Interviewer: The target is the HopJ type III effector protein from Bacteroidota.

Its sequence is: MNKEIKSFQDFIAFIDENYHFTPTAFKNGNHFNQAGENNGSCKVFAYAKQEQLSQKDTLELFGQYFQDVQNTPEGTDHQNIRNFMIFGWDGIQFERVALVKK

The starting minibinder is: NYSEEFMRAVYGVFFLIMRFELDSPRLNELIKQFKEQFSKDPEKAKKIFEEIRALVKELGKPKIEASGETGDLALLSN

Co-folded model of the target and the binder:
């Protein structure tokens, strides 16, 4: 039993069980996500914003994808993670509410 | 308009800031200015980034050397 480690899949399952999700457009620094695009990132940022998580705690919700970024610091994949590392919460802007608790 | 090469350098330097928890009043001010200029004035943002990189090299060198991670130092040279 993995008591201290939460995967990105575990987070998504938690969200899908406990929230009504509406695909929502959002800005992340200079990266714009259309509604339905990058729904995993949409869920992480919407949840973390509502829960007032720090930048670091929010990044941890990405699980193995945050690990991938840490292992490839100059990579250009996972733009939502890499941009959030630069711009933090100041760069996040949702067009509407993406998550409503069940 | 930023080249892929420039963005790789930006990602690398900001990774080091987070990894080694680099924090100073000057660094925080430069980061704020960089973020403000990033979409407005790319040439000014690039100049500010070079100041960030230089300061990260100064602040980070002792911590990076203590960690033994020679690959992390390479992020500051490009």
């Amino acid at each position: 039993m993995n008591k201290e480690i939460k995967s990105f899949q575990d987070f998504i399952a938690f969200i899908d069980e406990n929230y009504h999700f509406t695909p929502t457009a959002f800005k992340n620094g200079n990266h714009f996500n259309q509604a339905g695009e990058n729904n995993g990132s949409c869920k992480v940022f919407a949840y973390a914003k509502q829960e007032q998580l720090s930048q670091k705690d929010t990044l941890e919700l990405f699980g193995q994808y945050f690990q991938d970024v840490q292992n490839t610091p100059e990579g250009t994949d996972h733009q939502n993670i890499r941009n959030f590392m630069i711009f933090g919460w100041d760069g996040i802007q949702f067009e509407r509410v993406a998550l409503v608790k069940k | 308009n930023y080249s892929e090469e420039f963005m790789r350098a930006v990602y690398g330097v900001f990774f080091l800031i987070m990894r080694f928890e680099l924090d100073s009043p000057r660094l925080n001010e430069l980061i704020k200015q960089f973020k403000e200029q990033f979409s407005k004035d790319p040439e000014k943002a690039k100049k500010i980034f070079e100041e960030i990189r230089a300061l990260v090299k100064e602040l980070g060198k002792p911590k990076i050397e203590a960690s033994g991670e020679t690959g992390d130092l390479a992020l500051l040279s490009n």

Designer: All structures and effects on binding described here are computed predictions, not laboratory measurements.

Interviewer: Is binding better after F15Y+E58K+P62E, or not?

Designer: Better, the prediction says, so this variant becomes the template for further mutations. In the binder's first helix, Tyr15 lies against target Gln70, Pro73 and Met85, just as Phe15 does. Positions 58 and 62, in the third helix, make no lasting target contact before or after. The contacts don't explain the gain.

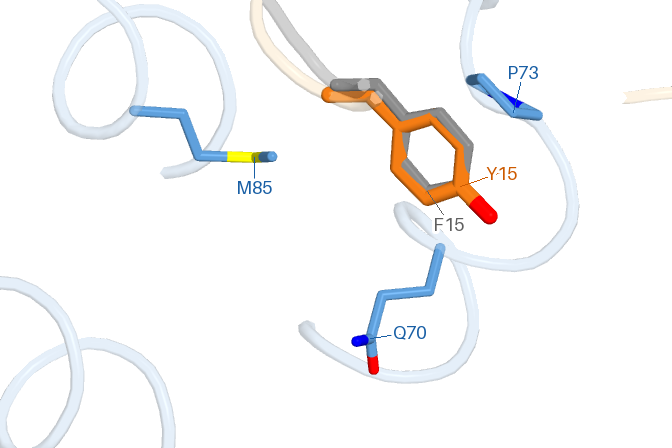
F15Y is shown beside target Gln70, Pro73 and Met85, with the old side chain gray, the new one orange and target residues blue. Each close-up shows one of several predicted models, with close polar atoms joined by dashes; the text follows the consensus of the predictions, so the two can differ.

Interviewer: Does K35V+F38Y weaken or strengthen the association?

Designer: It is predicted to weaken it greatly, so the template stays. In the second helix, Lys35 forms a salt bridge with target Asp90 and a hydrogen bond to the backbone of target Phe87. Valine still touches Phe87 but can make neither bond. Tyr38 also keeps Phe87 while losing target Asn30, and binder Tyr11, Met18 and Leu75 shed contacts too.

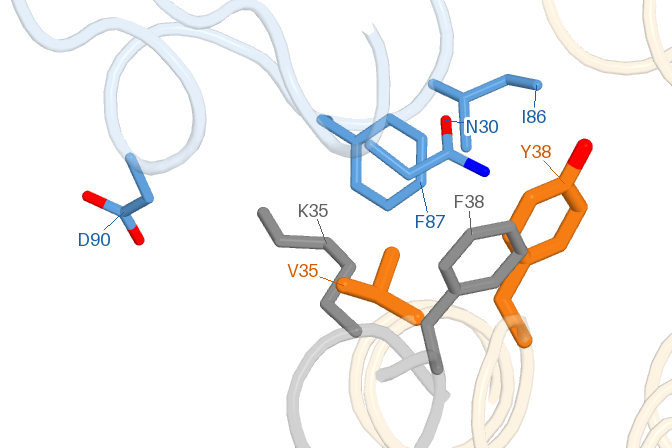
K35V+F38Y is shown with target Asn30, Ile86, Phe87 and Asp90.

Interviewer: Would you expect Y15L+F34W to destabilise the complex?

Designer: Yes, it is likely destabilised, and neither mutation is kept. The shorter Leu15 holds target Pro73 and Met85 but misses Gln70. Trp34 rests on target Ile86 and Phe87, where Phe34 only grazes Ile86. Next door, however, binder Lys35 loses its salt bridge, and its hydrogen bond moves to the Ile86 backbone. Either site could account for the decline.

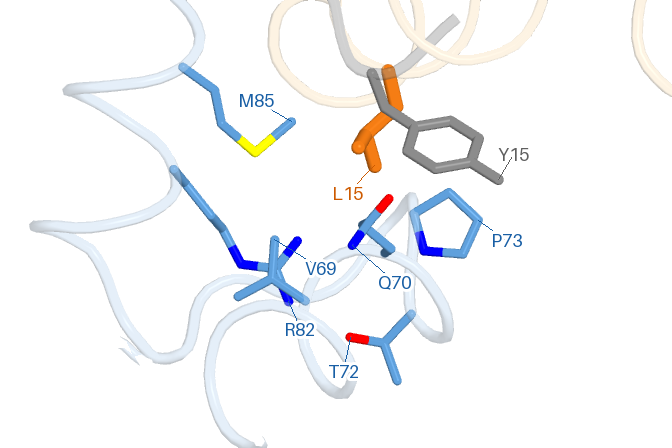
Y15L is shown among target residues including Gln70, Pro73 and Met85.

Interviewer: Does E4D+Y15F compromise recognition of the target?

Designer: Yes, predicted recognition suffers badly, and the variant is dropped. Binder Glu4 brushes target Thr76, which the shorter aspartate does not. Phe15 keeps the tyrosine's partners. Elsewhere, binder Arg8 loses its hydrogen bond to the backbone of target Glu74, while binder Tyr11 and Leu75 leave target Thr76 and Pro73 respectively. That suggests a looser grip on this target loop.

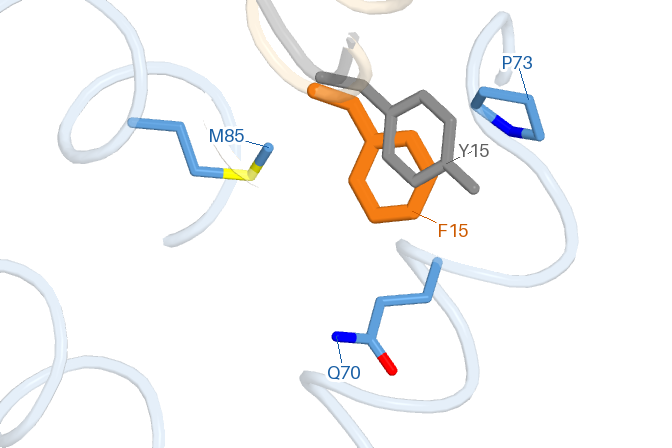
Y15F is shown with target Gln70, Pro73 and Met85.

Interviewer: Is binding better after A9H+K46E?

Designer: Yes, predicted binding improves, and this becomes the template. His9, in the first helix, only skims target Glu74, as alanine does. Position 46, in the third helix, has no persistent target contact with either charge. Nothing in the contacts accounts for the improvement.

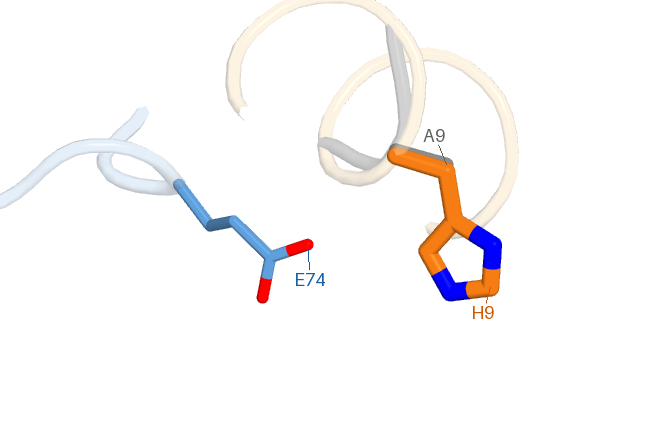
A9H is shown beside target Glu74.

Interviewer: Does M18Y+L59E+D72L weaken or strengthen the association?

Designer: It strengthens the modelled association, and all three mutations join the template. Binder Met18 meets target Gln55, Leu59 and Met85. Tyr18 gives up Gln55, keeps the others and adds target Lys56 and Phe66. A broad aromatic ring plausibly suits this largely hydrophobic patch. The binder's own positions 59 and 72 make no steady contact before or after, though their contribution can't be excluded.

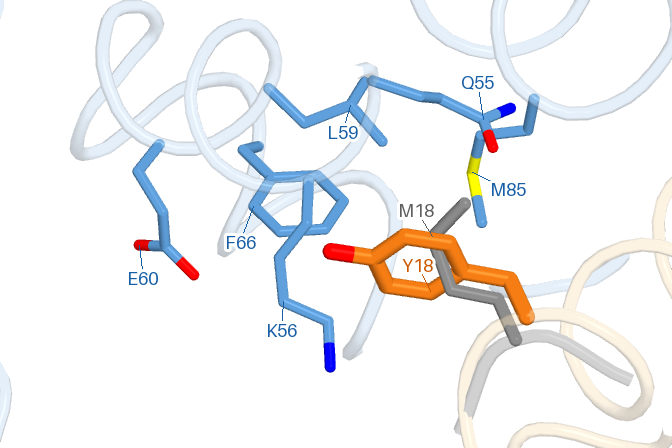
M18Y is shown with target Gln55, Lys56, Leu59, Glu60, Phe66 and Met85.

Interviewer: Would you expect R8Y+Y11L+Y18E to destabilise the complex?

Designer: Yes, probably severely, so the template stands. The binder can't be placed reliably, leaving its new contacts unknown. In the template, Arg8 engages target Glu74 and Thr76, Tyr11 covers target Thr76, Arg82 and Ile86, and Tyr18 occupies the hydrophobic patch. Glutamate seems a poor match for that patch, but any of these mutations could contribute.

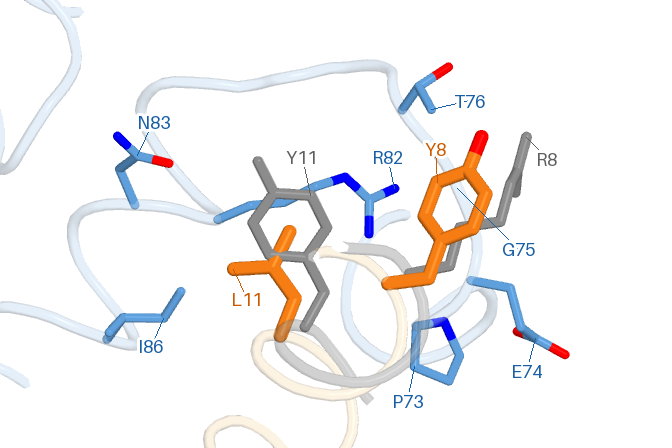
R8Y+Y11L is shown with target residues including Glu74, Thr76, Arg82 and Ile86.

Interviewer: Does F14Y+L75I compromise recognition?

Designer: Yes, computed recognition is worse, and both are left behind. Tyr14 sits on target Ile86 like Phe14, and Ile75, in the fourth helix, keeps leucine's contacts with target Pro73 and Glu74. A hydroxyl near a nonpolar surface, or a beta-branched residue in a helix, might carry a cost, but the contacts show no cause.

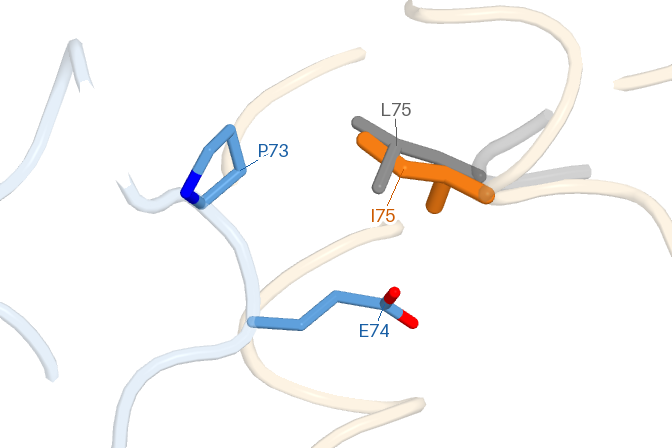
L75I is shown with target Pro73 and Glu74.

Interviewer: Is binding better after H9V+Y18I+S39H, or not?

Designer: Not better. It's predicted to be far worse, so the template is unchanged. Ile18 regains target Gln55 but loses Phe66, consistent with a ring fitting better there. Val9 loses the faint touch on target Glu74. His39 presses on target Asn30, which serine only grazes, while binder Phe38 loses Asn30, perhaps crowded out.

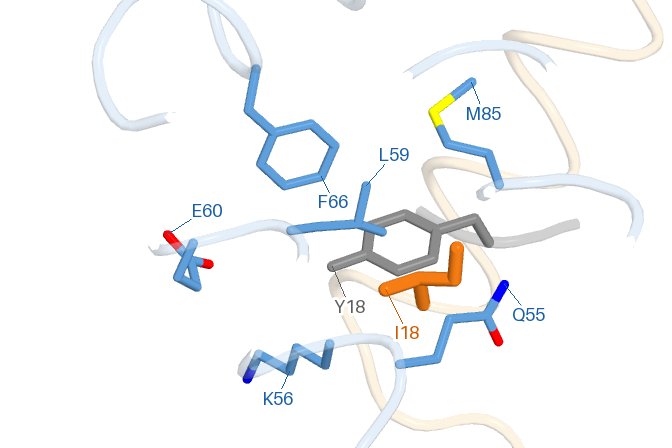
Y18I is shown with target Gln55, Lys56, Leu59, Glu60, Phe66 and Met85.

Interviewer: Does Y11L+E21D+S39A weaken or strengthen the association?

Designer: It weakens it sharply in the prediction and isn't carried forward. Leu11 retains target Arg82 and Ile86 but loses Thr76, as does binder Arg8. The template's backbone hydrogen bond between binder Gly12 and target Pro73 also goes, along with position 39's light touch on target Asn30. Asp21, in a binder loop, turns a glancing contact with target Lys56 into a salt bridge, apparently too little to compensate.

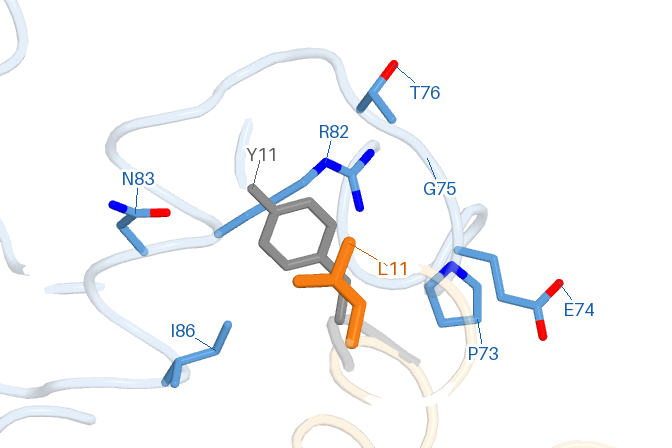
Y11L is shown with target residues including Pro73, Thr76, Arg82 and Ile86.

Interviewer: Would you expect F14M+Y15R+L72F to destabilise the complex?

Designer: Yes, it is likely much less stable, and the variant is set aside. No dependable arrangement emerges. Binder Leu72 has no steady contact to lose, so suspicion falls on the rings at 14 and 15, which cover target Ile86, Pro73 and Met85. Flexible methionine and charged arginine may fit those nonpolar surfaces poorly.

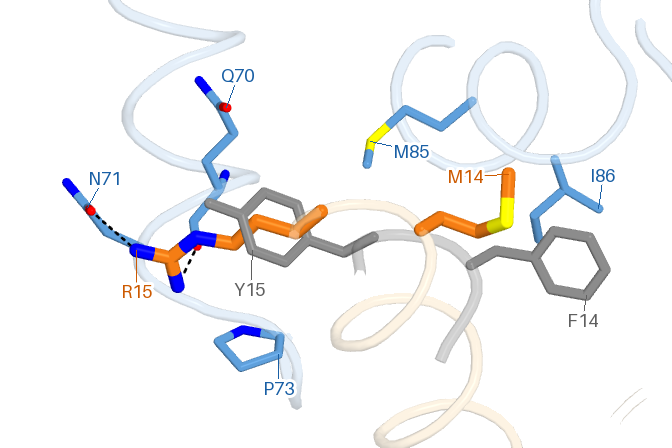
F14M+Y15R is shown with target Gln70, Asn71, Pro73, Met85 and Ile86.

Interviewer: Does R8E+Y15G compromise recognition?

Designer: Yes, recognition is expected to decline, so the template stays. Glu8 keeps target Thr76 but loses Glu74, possibly through charge repulsion. Gly15, lacking a side chain, leaves target Gln70 and Met85 and hardly reaches Pro73. The binder shifts, bringing its Met7, Tyr11 and Leu16 onto target Asn30, Gln79 and Pro73 respectively. In exchange, Val10 leaves target Ile86, Tyr11 leaves Thr76, and Gly12's hydrogen bond breaks.

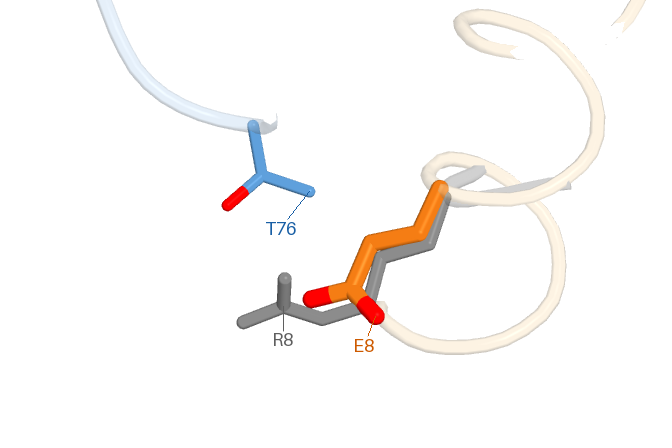
R8E is shown beside target Thr76, with the old binder laid onto the new pose.

Interviewer: Is binding better after F38L+L75F?

Designer: No, predicted binding is much worse, and neither is kept. Leu38 holds target Phe87 but not Asn30, and the bulkier Phe75 holds target Glu74 but not Pro73. Binder Arg8 and Val10 also lose contacts, and Lys35 loses its hydrogen bond. Both replacements are hydrophobic, so shape seems to matter at one or both sites.

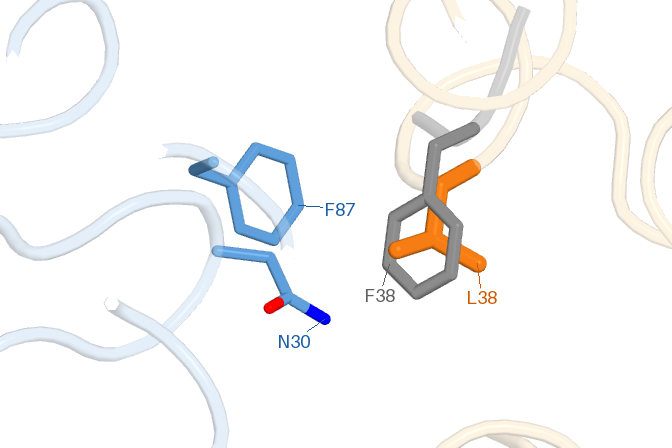
F38L is shown with target Asn30 and Phe87.

Interviewer: Does R8Y+G12K+Y18K weaken or strengthen the association?

Designer: The computed association is far weaker, and the variant is discarded. Its placement is too uncertain to read contacts from. In the template, Gly12 comes close enough to bond with the backbone of target Pro73, and lysine might obstruct that approach. Removing Arg8 from the target's loop and the Tyr18 ring from the hydrophobic patch could matter as much.

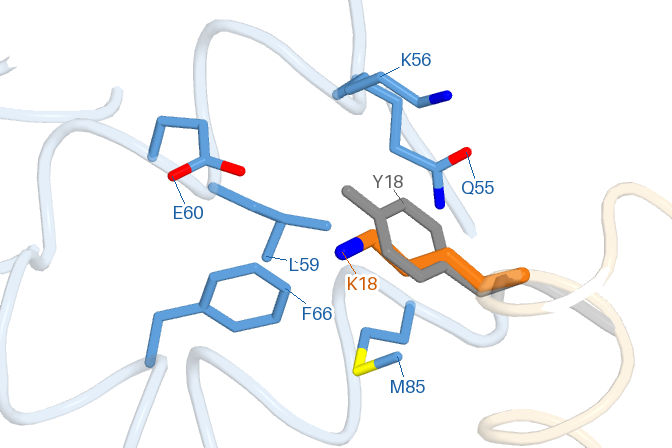
Y18K is shown with target residues including Lys56, Leu59, Phe66 and Met85, with the variant laid onto the earlier design's pose.

Interviewer: Would you expect H9L+Y15F+S39T to destabilise the complex?

Designer: No, stability likely stays about the same, and the template is retained. Phe15 keeps target Gln70, Pro73 and Met85, and Thr39 skims target Asn30 as serine does. Leu9 drifts from target Glu74, and binder Leu75 loses Pro73. Since Y15F is tolerated here, the missing hydroxyl alone is unlikely to explain the large drop with E4D+Y15F, although the templates differ.

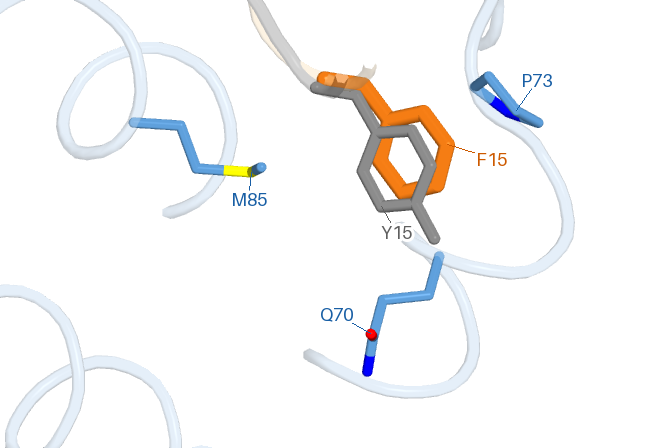
Y15F is shown against target Gln70, Pro73 and Met85.

Interviewer: Does F14Y+L75H compromise recognition?

Designer: Yes, predicted recognition is heavily compromised, and the template stands. There is no trustworthy pose to show whether position 14 still meets target Ile86, or position 75 target Pro73 and Glu74. F14Y+L75I, on the same template, does keep those contacts. That points to histidine for the extra damage, perhaps because its polar ring suits the proline surface less than an aliphatic chain does.

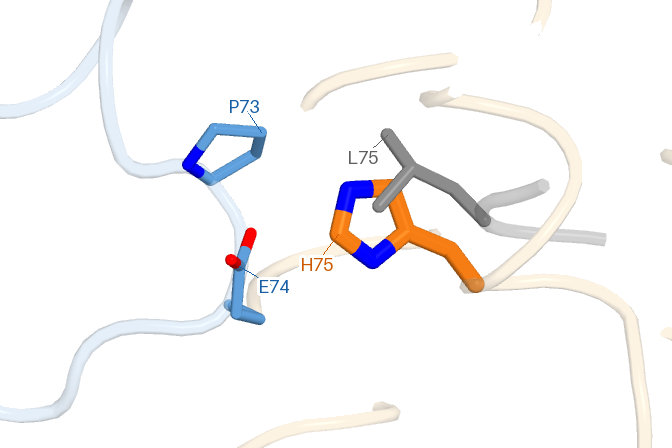
L75H is shown with target Pro73 and Glu74.

Interviewer: Which design comes out best overall?

Designer: The template carrying A9H+F15Y+M18Y+K46E+E58K+L59E+P62E+D72L. It is predicted to bind far better than the starting design, with a confidently modelled interface.

Its sequence is: NYSEEFMRHVYGVFYLIYRFELDSPRLNELIKQFKEQFSKDPEKAEKIFEEIRALVKKEGKEKIEASGETGLLALLSN

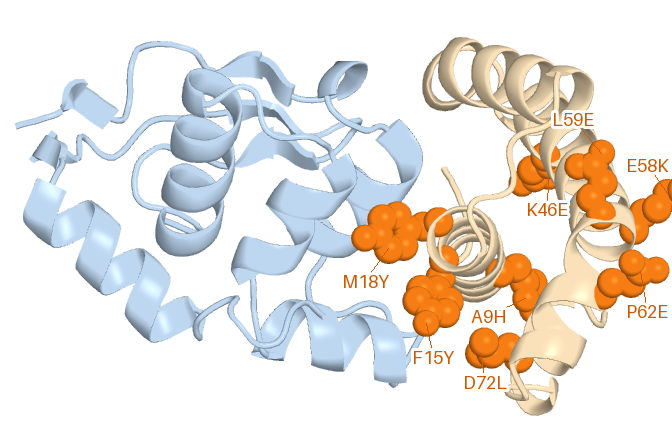
The whole final complex is shown with the target pale blue, the binder pale orange and side chains that differ from the start as orange spheres.

Interviewer: What does this target want from a binder?

Designer: The predictions favor an aromatic face on the first helix. Binder Tyr11 spans target Thr76, Arg82 and Ile86, with binder Val10 and Phe14 also on Ile86. Tyrosine or phenylalanine at 15 covers target Gln70, Pro73 and Met85, and Tyr18 covers target Lys56, Leu59, Phe66 and Met85.

At the target loop from Pro73 to Thr76, they favor binder Arg8 and the tiny Gly12 for hydrogen bonds to its backbone, with aliphatic Leu75 alongside. Around target Phe87, they favor a long hydrogen bond donor, Lys35, and the ring of Phe38, which also reaches target Asn30.

Because the mutations come in groups, these preferences are inferences. The predictions argue against replacing the interface rings with aliphatic or charged side chains, adding a hydroxyl at 14 or 38, crowding position 12, shortening Lys35 or putting a ring at 75.